Q: The target is ribonuclease VapC1 from Methanocaldococcus jannaschii, with this sequence: MKILKKLKKKLEKEESKILVDTSVLIDYFKKRRLEELGGEAISIITAVEFIRGISEHKQEQVLNIFKELFEIVYIDEEIIIPFSKIYRQLKKRGMLIDDADLYIACTAIIKNYPLWTKNKKHFERLKEFGLKIYDK

The starting design is a 68-residue minibinder: GLTFRERRELRRARAYKALYQFVREEAREELAVAEGSGDEERARELREEMREDSLAIAANQRIIDAAQ

Computed backbone of the complex, before any changes:
Amino acid sequence: MKILKKLKKKLEKEESKILVDTSVLIDYFKKRRLEELGGEAISIITAVEFIRGISEHKQEQVLNIFKELFEIVYIDEEIIIPFSKIYRQLKKRGMLIDDADLYIACTAIIKNYPLWTKNKKHFERLKEFGLKIYDK
Amino acid sequence: GLTFRERRELRRARAYKALYQFVREEAREELAVAEGSGDEERARELREEMREDSLAIAANQRIIDAAQ
Repeated sequence: MKILKKLKKKLEKEESKILVDTSVLIDYFKKRRLEELGGEAISIITAVEFIRGISEHKQEQVLNIFKELFEIVYIDEEIIIPFSKIYRQLKKRGMLIDDADLYIACTAIIKNYPLWTKNKKHFERLKEFGLKIYDK
Repeated sequence: GLTFRERRELRRARAYKALYQFVREEAREELAVAEGSGDEERARELREEMREDSLAIAANQRIIDAAQ
């Protein structure tokens, strides 16, 4: 319906985001450039991977900051079938990646967010499944 | 009141302020260690980082103040 498509397009423009992976998040934090990533998205897996490296008594503080800086993307059961299908195809080709990276890639595919990573070659195998890689 | 975009900008300014407060405190703790061990090169680096953090805090505070 034209009205719903128009409204959806307007909302997507205001919420259009890049999914920043753990490698980029850590790099920008170390360089004191994390503010440049504000407003983008991170997977819940990326948030875990970052925060588990923070002193236990500061983890809640950092999580609260992240909740304001980023969209933290959680994909519930919607990820199960897509993840499993891609896993089986990669296994058949001898091209498996670890489950965390596959989860992050599937999150990017489901949300239709380009993935921003320092490991572009690692994720190239997933483009055929709909992954877009952000080309900075 | 504030528009949706103005409320979003305010929330982001508060978040950036909180971020730089956090990293400034991390640097302050490391600075105490560097000063206690006599590592003057590291101490100088940390003081400069904290100064930059303080400037970022002030910049975001001005955005917050302007929204009142």

How does it sit on the target?

A: All structures and outcomes here are computed predictions, not measurements. The binder's first helix makes most of the interface. Its A15, Y16, A18, L19, F22 and V23 cover a largely hydrophobic surface that includes target F29, L34, V62, I65 and L69. Binder Y16 and Y20 hydrogen-bond to target E35, while binder E26 and E29 form salt bridges with target K58. From the second helix, E49 and D53 pair with target R32.

Q: What comes of R to L at position 12 together with A to G at position 15?

A: In the first helix, R12 grazes target G39, and A15 rests against target E68 and L69. The candidate is far superior by the score and becomes the incumbent, the design that further mutations build on. L12 packs against target G38 and L69, while G15 makes only light contact. Leucine may add hydrophobic burial and glycine may allow a closer approach, but neither can be credited alone.

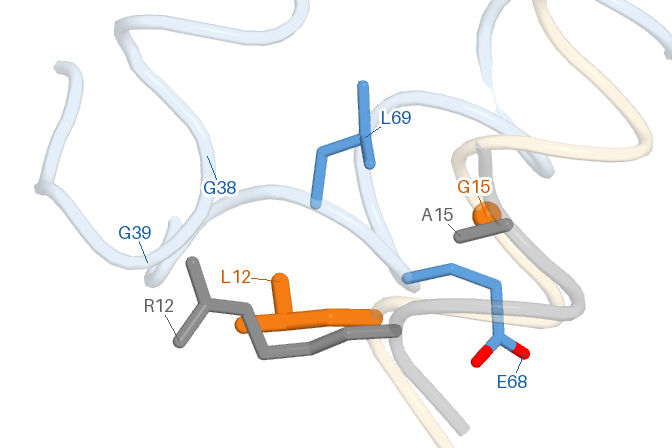
Binder positions 12 (R to L) and 15 (A to G), with old side chains gray, new ones orange, and target G38, G39, E68 and L69 blue. Dashes in these pictures mark polar contacts in a single prediction; the discussion ignores those that don't recur across predictions.

Q: And Y to F at position 16?

A: Y16 hydrogen-bonds to the backbone of target E35 and lies against E35, G38 and L69. This candidate is inferior by the score. Phenylalanine also reaches target L34 and F70, but the hydrogen bond disappears, as does binder E49's salt bridge with target R32. The hydroxyl seems worth more than the extra packing.

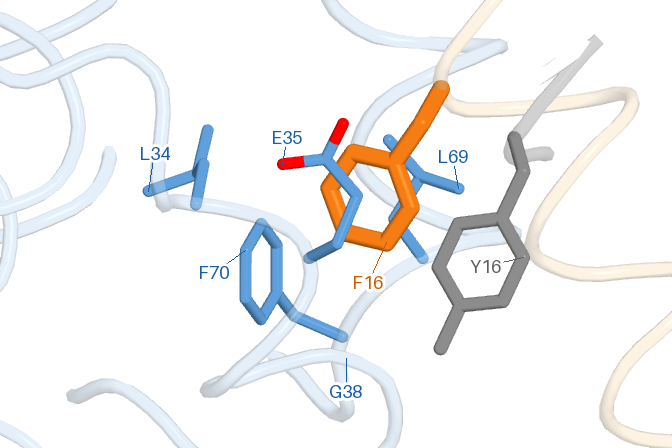
Y to F at position 16, with target L34, E35, G38, L69 and F70.

Q: What about F to E at position 22?

A: F22 nestles among target F29, K58, Q61, V62 and I65. By the score, the result is far inferior, and no reliable binding pose emerges. Putting a charge in place of the ring probably leaves this hydrophobic patch poorly covered.

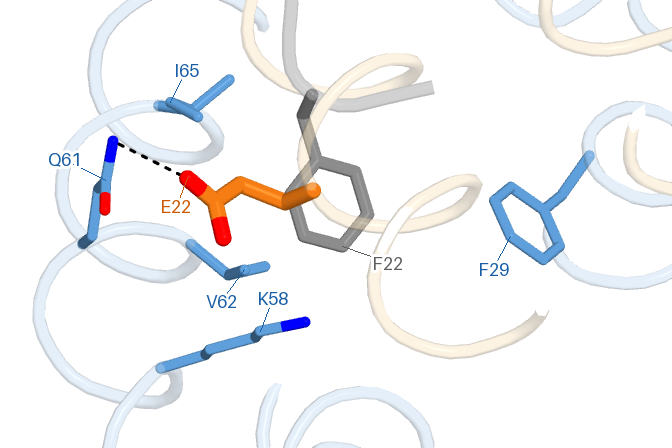
F to E at position 22, with target F29, K58, Q61, V62 and I65.

Q: How does R to M at position 11 fare?

A: R11, in the first helix, leans on target E68. The mutation is inferior by the score. Methionine finds no lasting contact, suggesting that a long, positive side chain better suits this acidic neighbor.

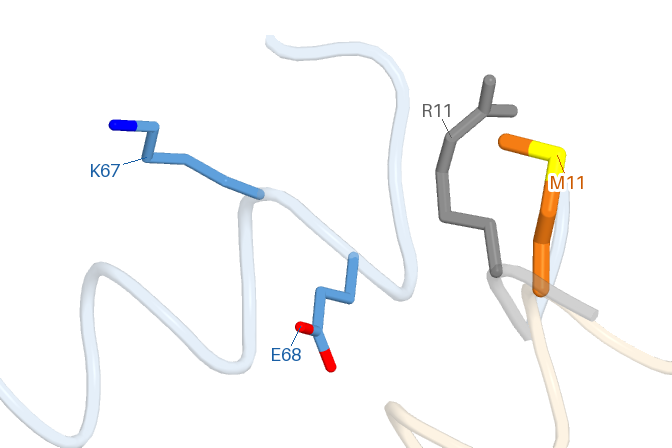
R to M at position 11, beside target K67 and E68.

Q: And L to I at position 19?

A: L19 packs against target L34 and I65. The candidate is far inferior by the score and cannot be placed with confidence. Isoleucine is just as hydrophobic but branches nearer the backbone, so shape probably matters here.

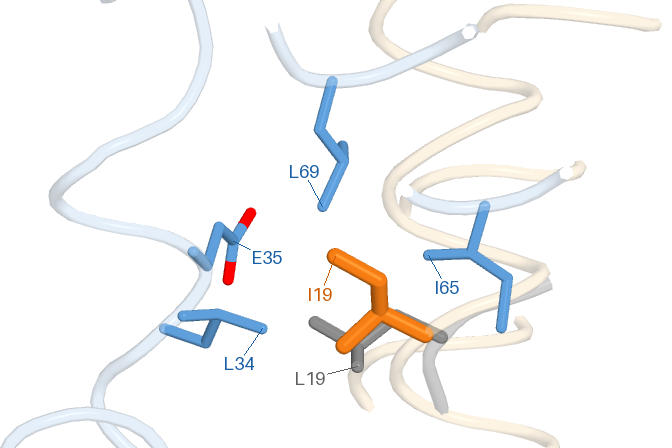
L to I at position 19, laid onto the earlier design's pose, with target L34, E35, I65 and L69.

Q: Suppose L to D at position 19 comes with E to R at position 49?

A: L19 touches target L34 and I65, while E49 holds target R32 through a salt bridge, packing and a backbone hydrogen bond. This pair is far inferior by the score, with no dependable pose. Burying aspartate and facing arginine with arginine could both contribute.

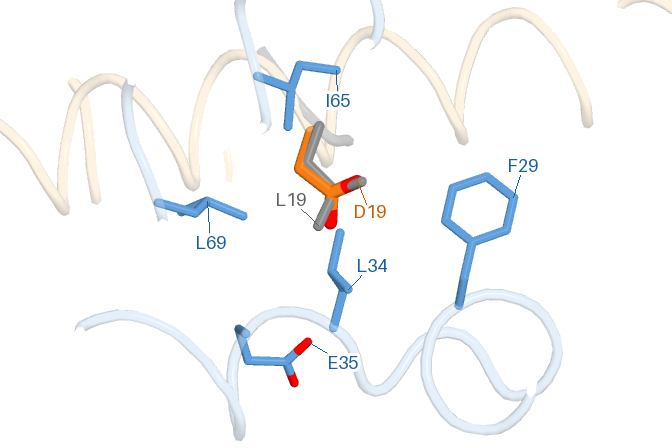
L to D at position 19, with target F29, L34, I65 and L69.

Q: What about F to Y at position 4 with D to I at position 53?

A: F4, early in the first helix, brushes target E15, and D53 pairs with target R32. By the score, the candidate is inferior. Neither new residue keeps a steady contact, although binder E30 picks up target R32. Losing the aspartate's charge is a plausible cause, but the mutations are not separated.

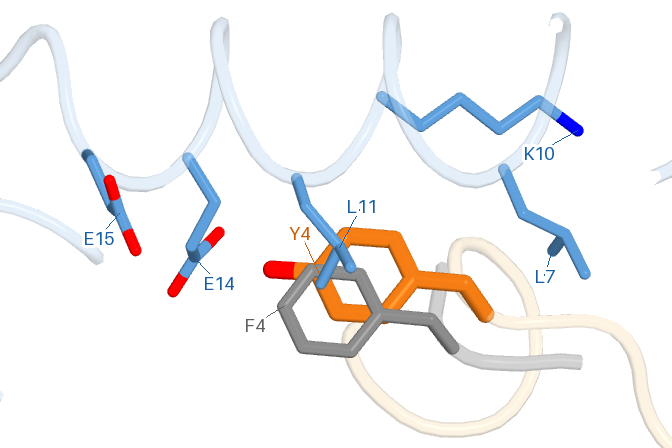
F to Y at position 4, near target L11, E14 and E15.

Q: And G to R at position 15 with E to L at position 49?

A: G15 skims target I65, E68 and L69, and E49 pairs with target R32. The combination is far inferior by the score, and its placement is uncertain. Arginine may crowd a tight spot, while leucine cannot form the salt bridge.

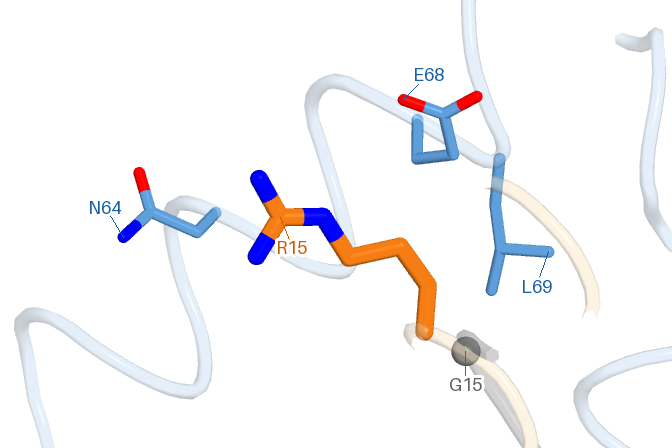
G to R at position 15, with target N64, E68 and L69.

Q: What happens with Y to F at position 16 plus E to K at position 49?

A: Y16 bonds to the backbone of target E35, and E49 to target R32. The score marks this candidate as far inferior. F16 again trades its hydrogen bond for packing, K49 puts a positive charge beside target R32, and binder L19 loses target L34 and I65. Since the drop exceeds that for F16 alone, repulsion probably adds to the cost.

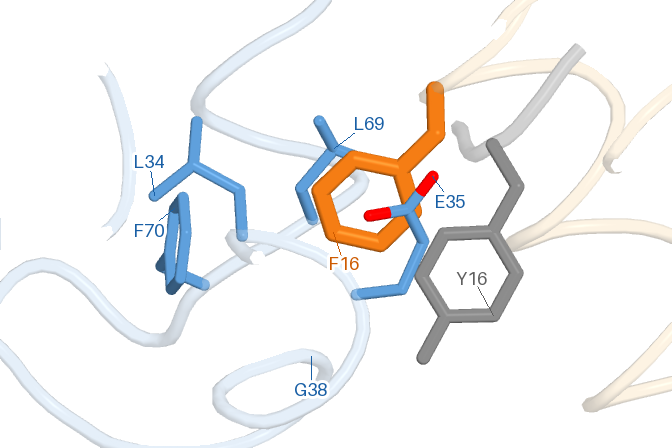
Y to F at position 16, with target L34, E35, L69 and F70.

Q: How about Y to E at position 16 with L to I at position 19?

A: Y16 contacts target E35, G38 and L69, and L19 contacts target L34 and I65. Together the mutations are far inferior by the score. E16 touches only target E35, another acid, while I19 meets target L34, E35, I65 and L69. Losing the tyrosine probably hurts, though isoleucine is costly even alone, which its contacts here do not explain.

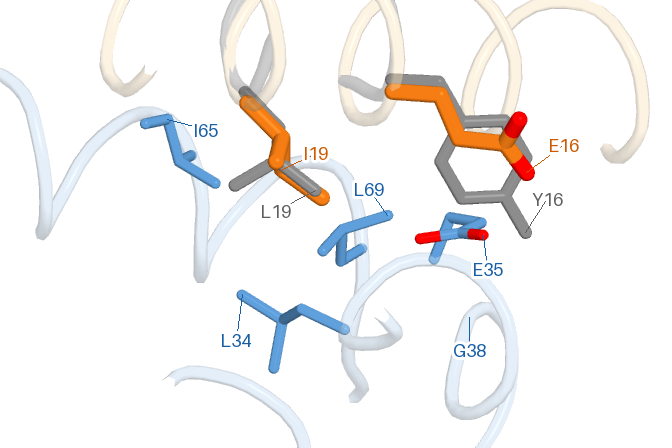
Y to E at position 16 and L to I at position 19, with target L34, E35, I65 and L69.

Q: And R to N at position 8?

A: R8, in the first helix, only grazes target E15 and G39. The candidate is about level by the score, so the incumbent stays. Asparagine makes no steady contact, and the position appears peripheral.

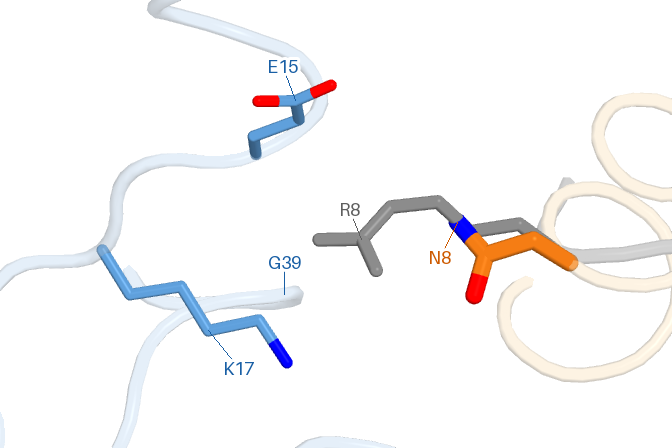
R to N at position 8, near target E15, K17 and G39.

Q: What does A to W at position 18 do?

A: A18 sits against target I65. Tryptophan is far inferior by the score and yields no trustworthy pose. There is probably too little room for its large rings.

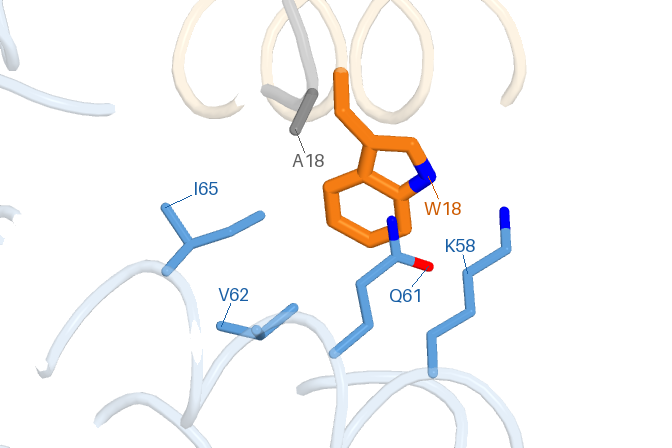
A to W at position 18, with target K58, Q61, V62 and I65.

Q: And F to Y at position 22?

A: F22 lies among target F29, K58, Q61, V62 and I65. By the score, the candidate is comparable, and the incumbent remains. Tyrosine keeps the same partners. Set beside the glutamate result, this suggests that the site favors an aromatic ring and tolerates a hydroxyl.

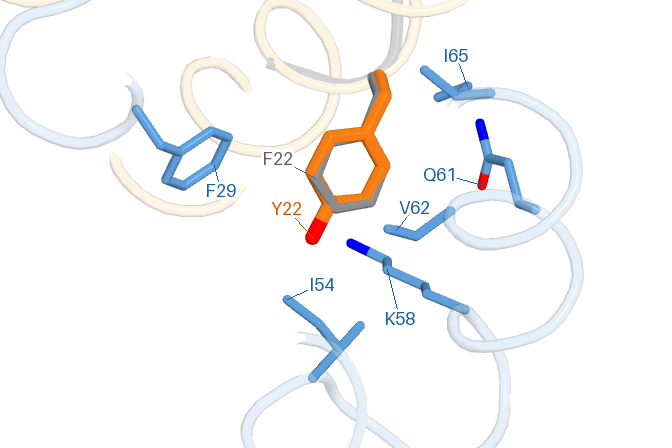
F to Y at position 22, with target F29, K58, Q61, V62 and I65.

Q: What about E to D at position 26 with E to W at position 29?

A: Both glutamates form salt bridges with target K58, and E26 also packs against it. This candidate is inferior by the score. The shorter D26 keeps its bridge without the packing, and W29 has no stable partner. Either loss could account for the decline.

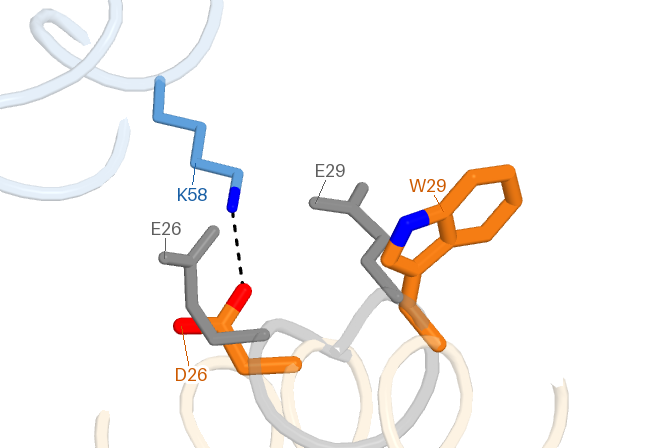
E to D at position 26 and E to W at position 29, with target K58.

Q: And F to V at position 4 with E to D at position 49?

A: F4 lightly touches target E15, and E49 pairs with target R32. The score is essentially unchanged, and neither mutation is kept. V4 makes no steady contact, while D49 preserves the glutamate's interactions. Charge seems to matter more than length at position 49.

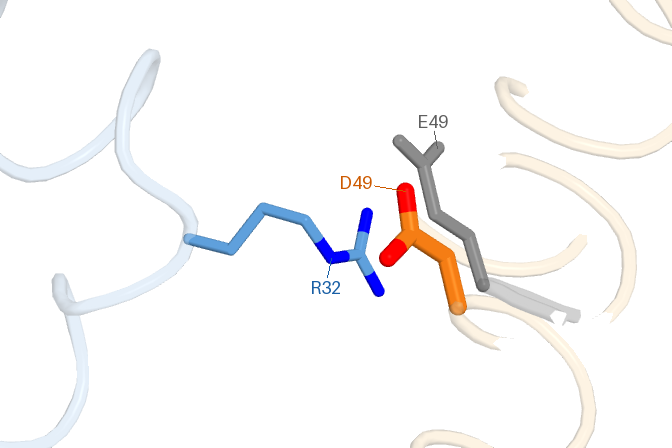
E to D at position 49, beside target R32.

Q: How does Y to R at position 20 fare?

A: Y20 hydrogen-bonds to target E35 and rests against it. The candidate is superior by the score and becomes the incumbent, keeping L12 and G15. R20 forms a salt bridge with target E35, and binder E52 gains one with target R32. These pairings probably outweigh R20's closeness to the positive charge of that same R32.

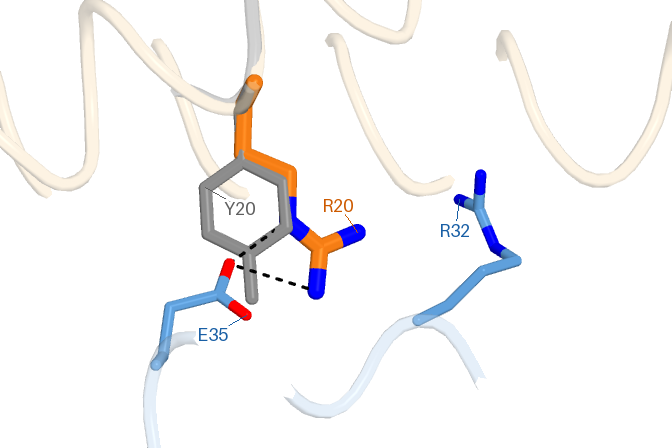
Y to R at position 20, with target R32 and E35.

Q: What about L to R at position 12 with G to M at position 15?

A: L12 covers target G38, G39 and L69, and G15 skims target I65, E68 and L69. By the score, this pair is far inferior. R12 has no lasting contact, and although M15 packs against target E68 and L69, binder R11 and Y16 lose their hydrogen bonds to the target backbone. Lost leucine packing and added bulk may together shift the helix.

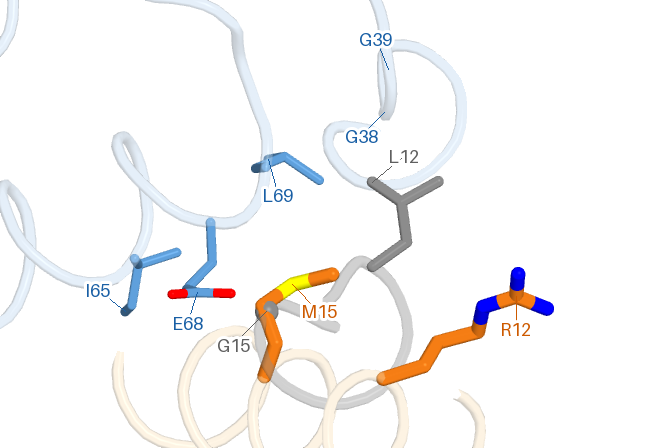
L to R at position 12 and G to M at position 15, with target G38, G39, E68 and L69.

Q: And D to K at position 53?

A: D53 forms a salt bridge with target R32. The mutation is far inferior by the score. K53 merely brushes target E35, binder L12 loses target G38, and binder Y16 loses its hydrogen bond. Reversing the charge seems to unsettle the wider interface, even though binder E30 now pairs with target R32.

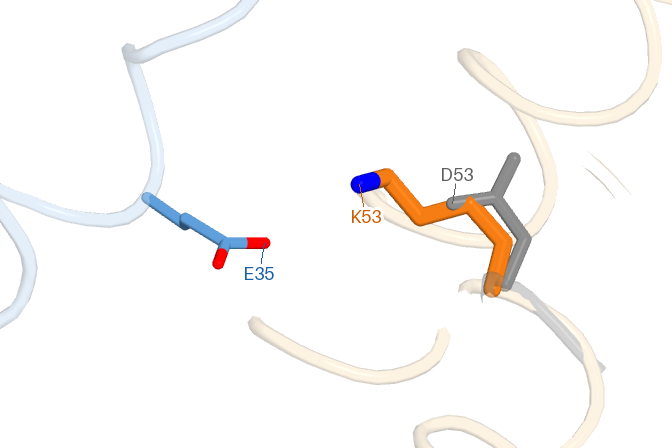
D to K at position 53, with the old binder laid onto the new pose, near target E35.

Q: What comes of R to S at position 20 with E to F at position 29?

A: R20 pairs with target E35, and E29 with target K58. The candidate is inferior by the score. Neither replacement holds a steady contact, binder V23 loses target F29, and binder E52 loses target R32. The missing salt bridges probably matter, though each mutation's share is unknown.

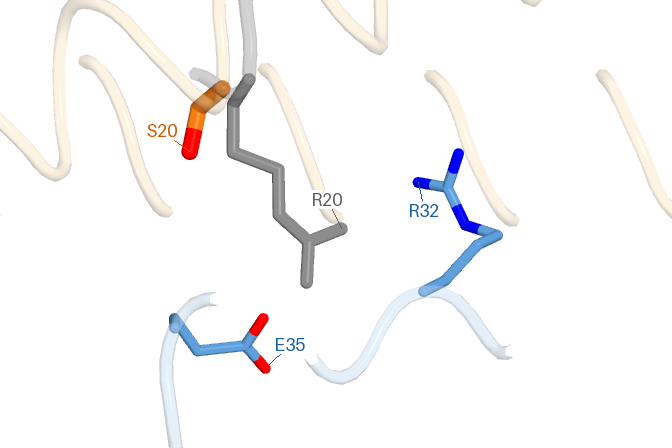
R to S at position 20, with target R32 and E35.

Q: Which design is best overall?

A: It is the incumbent, carrying R to L at position 12, A to G at position 15 and Y to R at position 20: GLTFRERRELRLARGYKALRQFVREEAREELAVAEGSGDEERARELREEMREDSLAIAANQRIIDAAQ

It is far superior to the start by the score, and its interface is predicted with confidence.

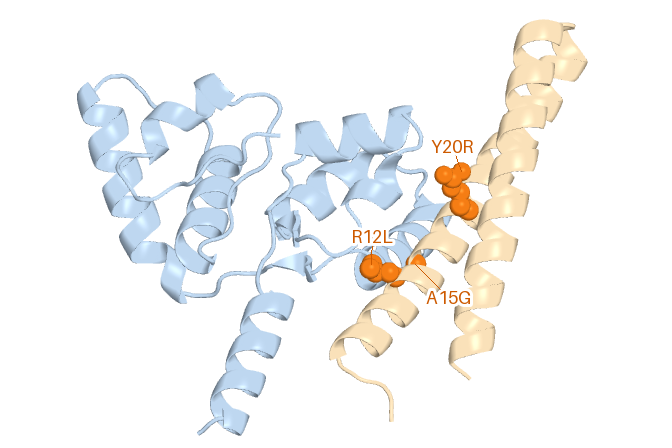
The whole final complex, with the target pale blue, the binder pale orange and side chains that differ from the start as orange spheres.

Q: What does this target want from a binder?

A: The predictions favor a close-fitting helix over target F29, L34, I65 and L69. On the binder, that means leucine at 19, phenylalanine or tyrosine at 22, a small residue at 18, and leucine at 12 combined with glycine at 15. Tyrosine at 16 supplies both packing and a hydrogen bond to the target backbone.

Around that core, they favor complementary charges: binder R11 and R20 toward target E68 and E35, binder E26 and E29 toward target K58, and acids at binder positions 49, 52 and 53 around target R32. Positions 4 and 8 appear more forgiving. The predictions argue against bulk at 15 or 18, isoleucine at 19, acids at 16, 19 or 22, removing the hydroxyl at 16, and positive charge at 49 or 53.